# Substitutions in a minibinder against an EAL domain-containing protein

The target is an EAL domain-containing protein from Enterobacteriaceae.

Target sequence: MWYAFLLGGMSGTFVGLLCYYLMSVRMRPGREIMTAIKREQFYVVYQPVVDTQALRVTGLEVLLRWRHPVAGEIPPDAFINFAEAQKMIVPLTQHLFELIARDAAELEKVLPVGVKFGINIAPAHLHSESFKADIQKLLTSVNACPHTISRLCWKLPSAIC

Starting binder: SNFEVPLEIVVRNGRPVIILTVTVDGEVRILEATVGDAEEGKRKLQMMVELHFRVRRELEAAQ

Modelled complex:
Amino acid sequence: MWYAFLLGGMSGTFVGLLCYYLMSVRMRPGREIMTAIKREQFYVVYQPVVDTQALRVTGLEVLLRWRHPVAGEIPPDAFINFAEAQKMIVPLTQHLFELIARDAAELEKVLPVGVKFGINIAPAHLHSESFKADIQKLLTSVNACPHTISRLCWKLPSAIC
Amino acid sequence: SNFEVPLEIVVRNGRPVIILTVTVDGEVRILEATVGDAEEGKRKLQMMVELHFRVRRELEAAQ
Repeated sequence: MWYAFLLGGMSGTFVGLLCYYLMSVRMRPGREIMTAIKREQFYVVYQPVVDTQALRVTGLEVLLRWRHPVAGEIPPDAFINFAEAQKMIVPLTQHLFELIARDAAELEKVLPVGVKFGINIAPAHLHSESFKADIQKLLTSVNACPHTISRLCWKLPSAIC
Repeated sequence: SNFEVPLEIVVRNGRPVIILTVTVDGEVRILEATVGDAEEGKRKLQMMVELHFRVRRELEAAQ
């Protein structure tokens, strides 16, 4: 009897904490992205770009991913639009650069020399006061791996043009 | 010409992992290769790129 009460109490507490957490995020827009950054819920996926004549990897497309502990994988379109609406694109992109810098040494183990990194730049970041400093910090970090990362290629979303 | 391959590289638990996702006759198959040695890692990436294009060629020929 008491162990059925304990199981019910634990389940109710979990649901109550989840609901409280979700409501707190709704009441303070932008806090969900900052929490995900602090809790290491973002990671980077690198998609090879191949010269189809040589079948050689010439570049990587850099893609941000969000694995939420409860909701699972959150679609990039959903969380990028959410981050834009909440003016969180700059902190999120700064975090992306930190993740790339952490990955760089391990990526060297699989990449040929001279690979170009394709990084999507949001207009809000491009126009921010921190943009030059953020780029320089990334370049300094990845230049510690000189054999692999030879170029950063910046892409604007097509909807901006 | 350049082409984005449906290969993914992630750094997981401090190691690079190469992931190839292939759909054959509506059935999804996932091939993962964890990389420990840089010489082997570069060869594995090249082999998985070549595998992707070989499978794609065979699927196109069957249509």

All structures and outcomes here come from comparing computed models, not from measurement.

## p.Asp37Glu

The predicted effect of the binder substitution p.Asp37Glu is neutral, so the starting design stays. This loop residue only grazes target Lys109 at either length, which suggests that the longer acid gains no useful partner.

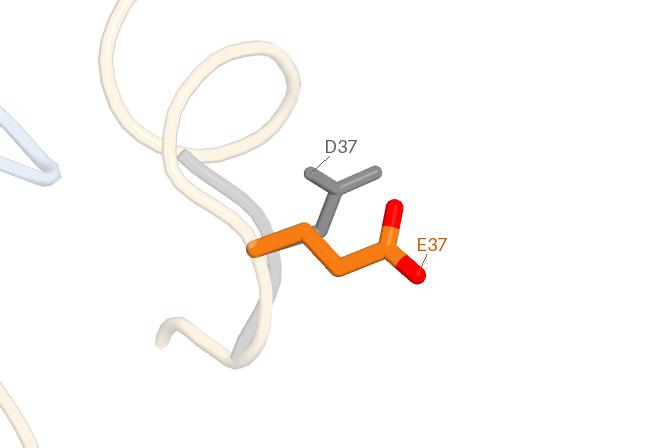
The p.Asp37Glu site, with no target residue near enough to draw; close-ups show old side chains gray, new ones orange and target residues blue. Here and below, any dashes link polar atoms that lie close in one sampled model; some don't hold up in repeat predictions, and the text doesn't count them.

## p.Val49Ile and p.Phe53Tyr

With p.Val49Ile and p.Phe53Tyr, predicted binding moves in neither direction, and the pair is set aside. Both sit in the binder's helix. Ile49 rests on target Val50 as valine does, while Tyr53 keeps target Leu55 but loses phenylalanine's contacts with target Val50 and Thr52.

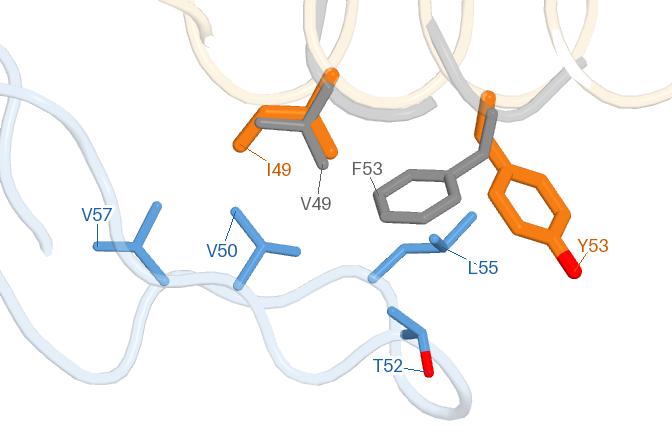
p.Val49Ile and p.Phe53Tyr with target Val50, Thr52, Leu55 and Val57.

## p.Ile30Thr, p.Gly36Tyr and p.Glu50Arg

If you make p.Ile30Thr, p.Gly36Tyr and p.Glu50Arg, predicted binding goes up, and this mutant becomes the best design so far. The new residues, in the third strand, a loop and the helix respectively, make no steady target contact. Of the old ones, Gly36 brushes target Lys109 and Glu50 brushes target Leu55. The contacts do not explain the gain, and no single substitution can claim it.

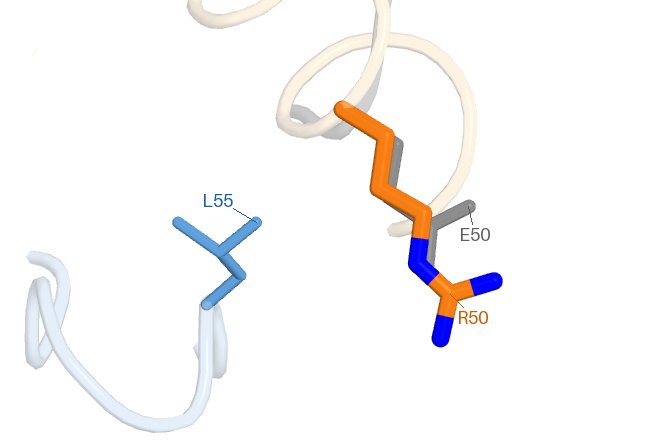
p.Glu50Arg with target Leu55.

## p.Phe3Trp, p.Ile9Lys and p.Val35Ala

The combination of p.Phe3Trp, p.Ile9Lys and p.Val35Ala is predicted to be very unfavorable and is dropped. The model cannot place this mutant reliably. Beforehand, Phe3 and Ile9 in the binder's first strand form backbone hydrogen bonds with target Val50 and Tyr46, while Ile9 and loop residue Val35 touch target Val110. Adding charge and removing bulk at that nonpolar patch could both be costly.

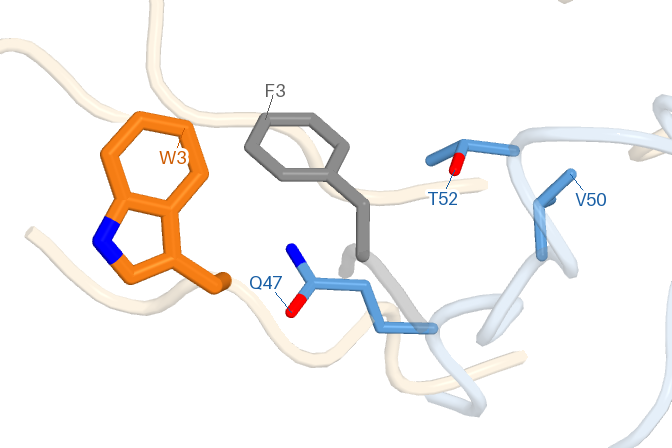
p.Phe3Trp laid onto the earlier design's pose, with target Gln47, Val50 and Thr52.

## p.Phe3Tyr

For p.Phe3Tyr, the predicted trend is flat, and Phe3 stays. Tyrosine preserves the backbone bond to target Val50 and adds contact with target Thr52. A backbone bond needs no particular side chain, which may be why a similar ring is tolerated.

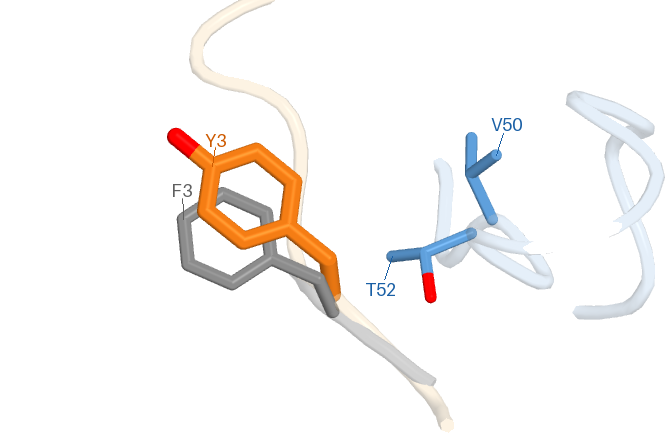
p.Phe3Tyr with target Val50 and Thr52.

## p.Gly41Tyr, p.Lys42Trp and p.Gln46Asp

Make p.Gly41Tyr, p.Lys42Trp and p.Gln46Asp, and predicted binding falls sharply, so none is kept. No dependable pose emerges. In the unchanged binder helix, Gly41 skims target Lys109 and Val110, Lys42 lies against both and target Leu111, and Gln46 hydrogen-bonds to the backbone of target Leu55. Two large rings may crowd this face, and aspartate lacks glutamine's hydrogen-bond donor.

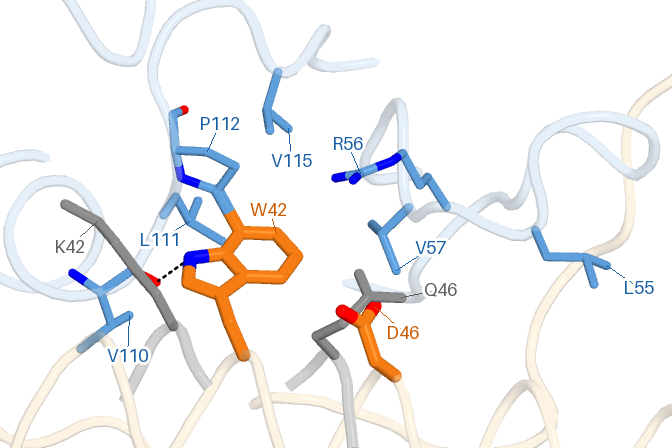
p.Lys42Trp and p.Gln46Asp with target Leu55, Arg56, Val57, Val110, Leu111, Pro112 and Val115.

## p.Ile9Arg and p.Lys42Leu

The modelled effect of p.Ile9Arg with p.Lys42Leu is strongly unfavorable, and the pair is discarded. Both original side chains touch target Val110; the mutant has no trustworthy pose. Arginine brings charge to a nonpolar site, and leucine lacks lysine's reach and polar tip. Either could be responsible.

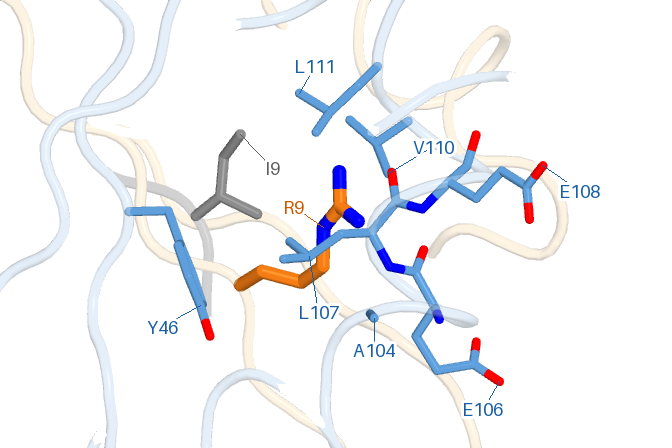
p.Ile9Arg laid onto the earlier design's pose, with target Tyr46, Ala104, Glu106, Leu107, Glu108, Val110 and Leu111.

## p.Leu45Ile

With p.Leu45Ile, predicted binding holds level, and Leu45 stays. This helix position exchanges contact with target Val57 for contact with target Val110, apparently an even trade between nonpolar partners.

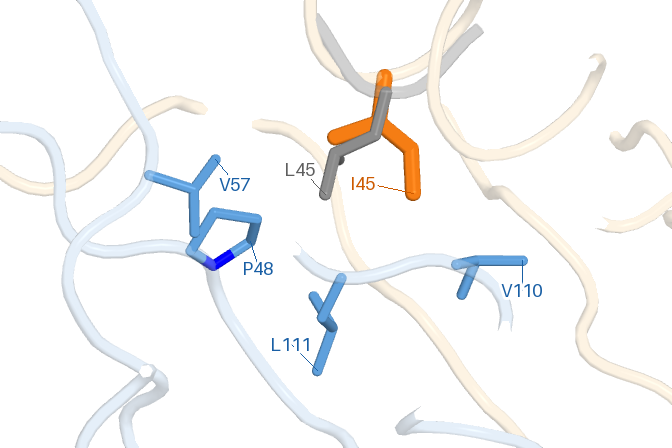
p.Leu45Ile with target Pro48, Val57, Val110 and Leu111.

## p.Val11Asn

If you make p.Val11Asn, predicted binding goes down, so valine is retained. From the first strand, Val11 nestles against Asp103, Glu106 and Leu107 on a target helix. Asparagine gains a hydrogen bond to target Asp103 but loses the other two neighbors. The bond probably cannot repay the lost packing: even charged residues offer carbon surfaces that suit valine.

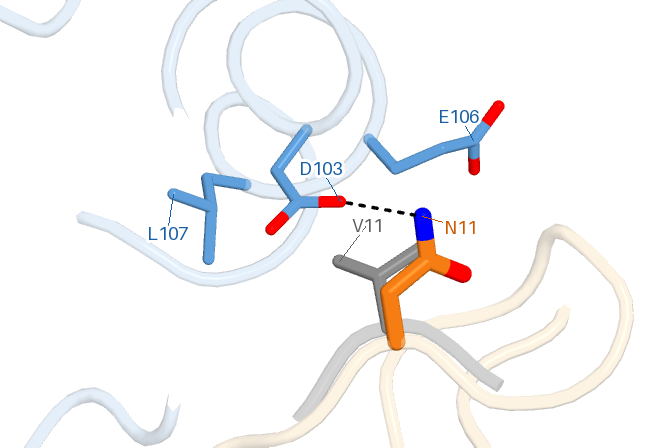
p.Val11Asn with target Asp103, Glu106 and Leu107.

## p.Asn2Asp and p.Leu45Phe

Together, p.Asn2Asp and p.Leu45Phe are predicted to be unfavorable and are left behind. Phe45 keeps leucine's contact with target Val57 and also reaches target Pro48 and Val110. Near the binder's N-terminus, Asp2 still touches target Val49 and gains a hydrogen bond to target Thr58, but sits near the like-charged target Asp51. Repulsion or an oversized ring might outweigh the added contacts.

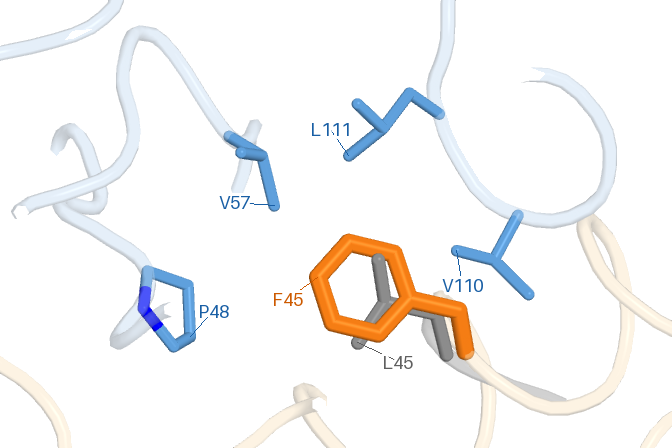
p.Leu45Phe with target Pro48, Val57, Val110 and Leu111.

## p.Ile9Tyr and p.Gly14Arg

For p.Ile9Tyr with p.Gly14Arg, the predicted direction is steeply downward, and neither is kept. The binder's placement becomes uncertain. Tyrosine may be too bulky where Ile9 meets target Val110. However, Gly14, which only grazes target Glu106, may give its loop a flexibility that arginine cannot.

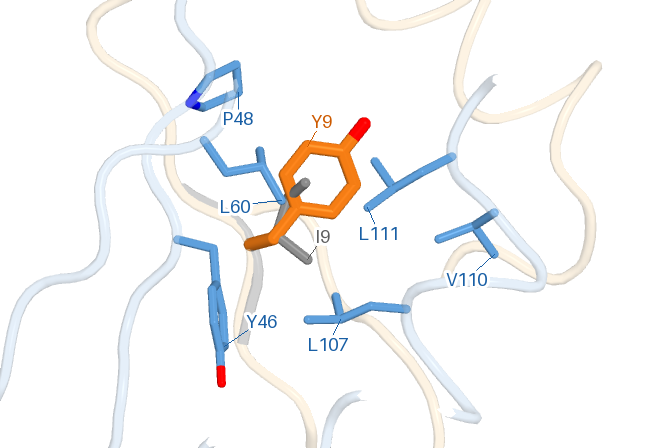
p.Ile9Tyr with target Tyr46, Pro48, Leu60, Leu107, Val110 and Leu111.

## p.Gly14Ser, p.Ile18Val and p.Ala38Val

Introduce p.Gly14Ser, p.Ile18Val and p.Ala38Val, and predicted binding drops a long way, so the mutant is rejected. Position 14 still brushes target Glu106, helix position 38 still touches target Lys109, and second-strand position 18 loses only a faint contact with target Val110. These small shifts do not account for so large a loss.

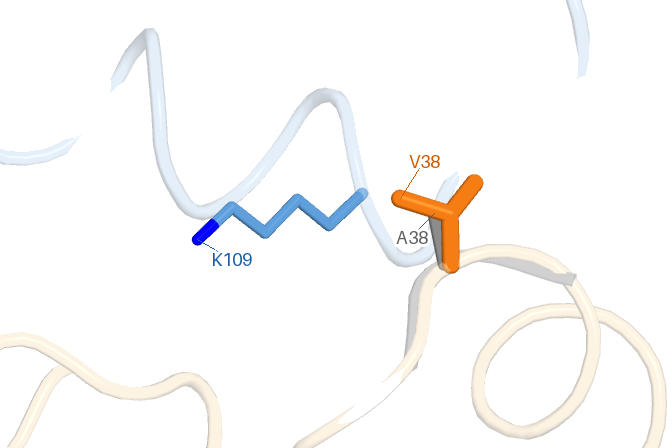
p.Ala38Val with target Lys109.

## p.Val49Ile and p.His52Tyr

The pairing of p.Val49Ile and p.His52Tyr is predicted to be favorable and joins the best design so far. Helix position 49 keeps its contact with target Val50, and position 52 has no steady target contact before or after. Binder Lys42 trades packing against target Lys109 for a backbone hydrogen bond, while binder Leu45 and Phe53 lose touch with target Val57 and Val50, respectively. The helix may settle differently, but neither substitution is tested alone.

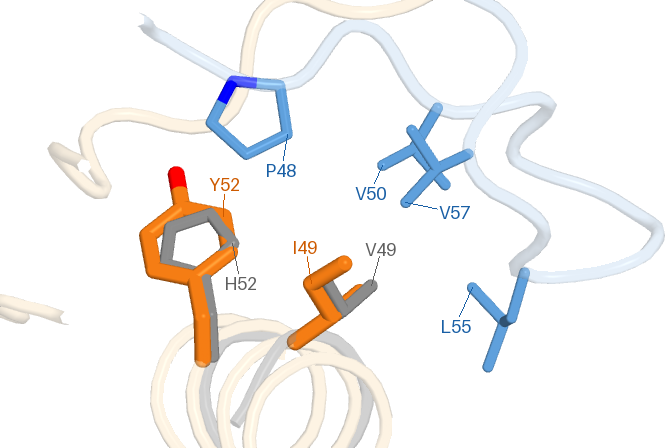
p.Val49Ile and p.His52Tyr with target Pro48, Val50, Leu55 and Val57.

## p.Ser1Tyr and p.Pro16Arg

With p.Ser1Tyr and p.Pro16Arg, predicted binding heads sharply downward, and both are dropped. Tyr1 keeps the backbone bonds to target Thr52 but replaces serine's side-chain bond with packing. In the second strand, Arg16 retains proline's contacts with target Glu106 and Val110 and forms a salt bridge to that glutamate, yet approaches the positive target Lys109. Binder Ile9 and Val35 both lose target Val110, which may cost more than the salt bridge supplies.

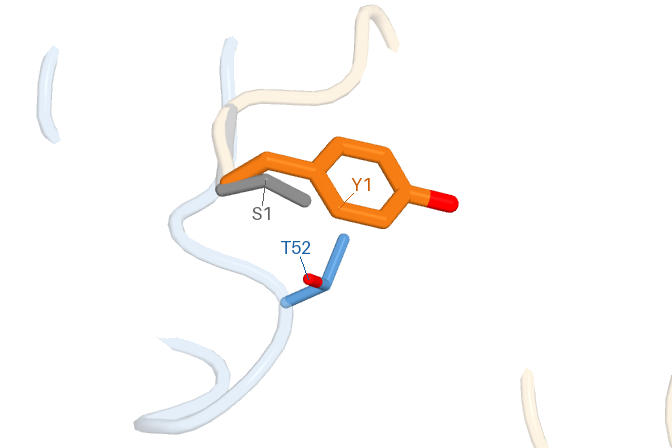
p.Ser1Tyr with target Thr52.

## p.Leu7Ile, p.Ile9Leu and p.Ile49Leu

If you make p.Leu7Ile, p.Ile9Leu and p.Ile49Leu, predicted binding declines, so none is carried forward. Positions 7 and 49 keep touching target Pro48 and Val50, respectively. Leu9 holds the backbone bond to target Tyr46, but its side chain moves from target Val110 to target Tyr46 and Leu107. All three swaps preserve size and nonpolar character, suggesting that shape matters somewhere among them.

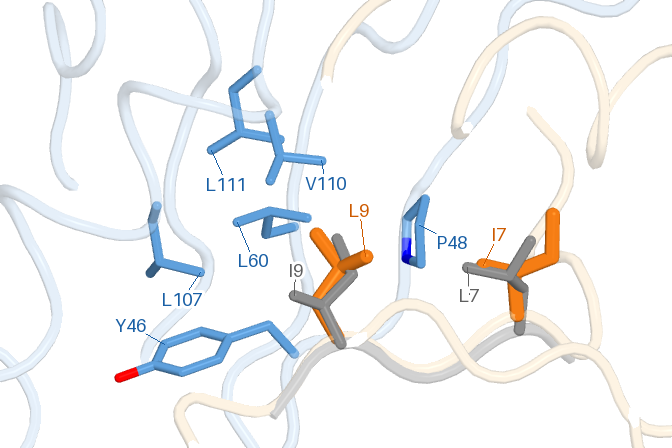
p.Ile9Leu and p.Leu7Ile with target Tyr46, Pro48, Leu60, Leu107, Val110 and Leu111.

## p.Pro6Ile

The predicted effect of p.Pro6Ile is favorable, making this mutant the best design so far. Pro6 has no steady target contact, and isoleucine only skims target Gln47. However, binder Glu8 now packs against and hydrogen-bonds to that glutamine, and binder Leu45 regains target Val57, although binder Ser1 loses its bonds to target Thr52. Isoleucine suits strands better than proline does, so it may help the first strand lie against the target.

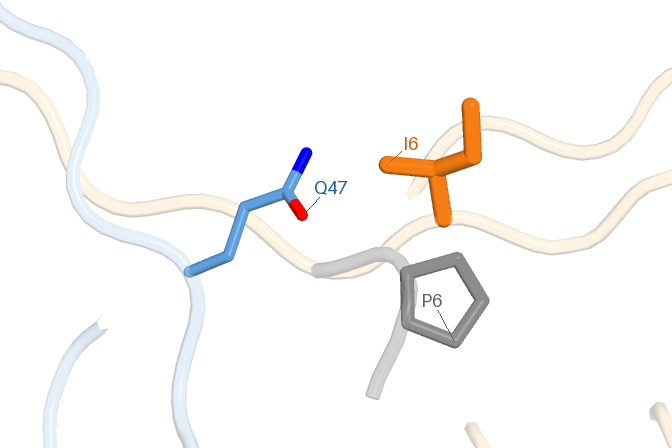
p.Pro6Ile with target Gln47.

## p.Asn13Asp, p.Ala33Val and p.Phe53Tyr

For p.Asn13Asp, p.Ala33Val and p.Phe53Tyr, the prediction shows no real movement, and they are not adopted. Loop position 13 and strand position 33 have no steady target contact before or after. Tyr53 matches phenylalanine's contacts with target Val50, Thr52 and Leu55, so its hydroxyl seems to add little.

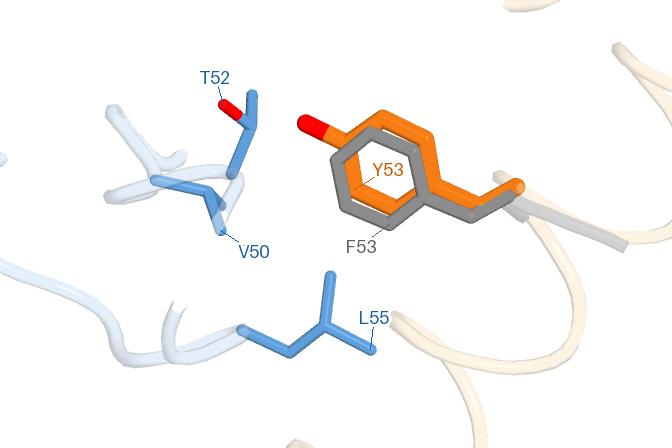
p.Phe53Tyr with target Val50, Thr52 and Leu55.

## The resulting design

The best design overall carries p.Pro6Ile, p.Ile30Thr, p.Gly36Tyr, p.Val49Ile, p.Glu50Arg and p.His52Tyr. It is predicted to bind far better than the starting design, with a confidently modelled interface.

Final binder: SNFEVILEIVVRNGRPVIILTVTVDGEVRTLEATVYDAEEGKRKLQMMIRLYFRVRRELEAAQ

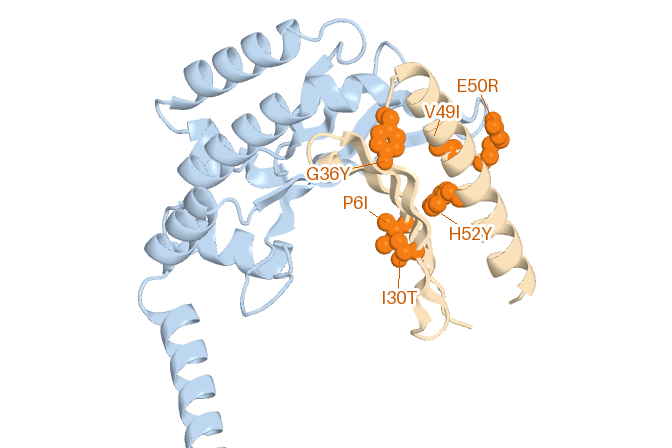
The final complex, with the target pale blue, the binder pale orange and side chains that differ from the start as orange spheres.

## What this target wants from a binder

The predictions favor a binder strand running along the target's strand, with Ile9 backbone-bonded to target Tyr46 and isoleucine in place of proline at position 6. Binder Leu7 and Val10 supply nonpolar contact with target Pro48 and Val45, while binder Glu8 hydrogen-bonds to target Gln47 and forms a salt bridge with target Arg65.

Against the target's helix, they favor compact nonpolar side chains: Val11 beside target Leu107, Ile9, Pro16 and Val35 around target Val110, and Ala38 by target Lys109. The binder's own helix offers nonpolar Leu45, Ile49 and Phe53 to target Val57, Val50 and Leu55. Its long, polar Lys42 and Gln46 reach the backbone of target Glu108 and Leu55. Tyrosine appears tolerated at binder positions 3 and 53, as does isoleucine at 45.

The clearest thing to avoid is trading Val11's packing for asparagine's hydrogen bond. Every mutant replacing binder Ile9, Gly14 or Lys42 also fares worse in the predictions, most severely at position 9 when it carries charge or a ring, though other substitutions always accompany these. A new polar contact does not ensure a predicted gain, and the favored mutants change residues that mostly make little direct contact with the target.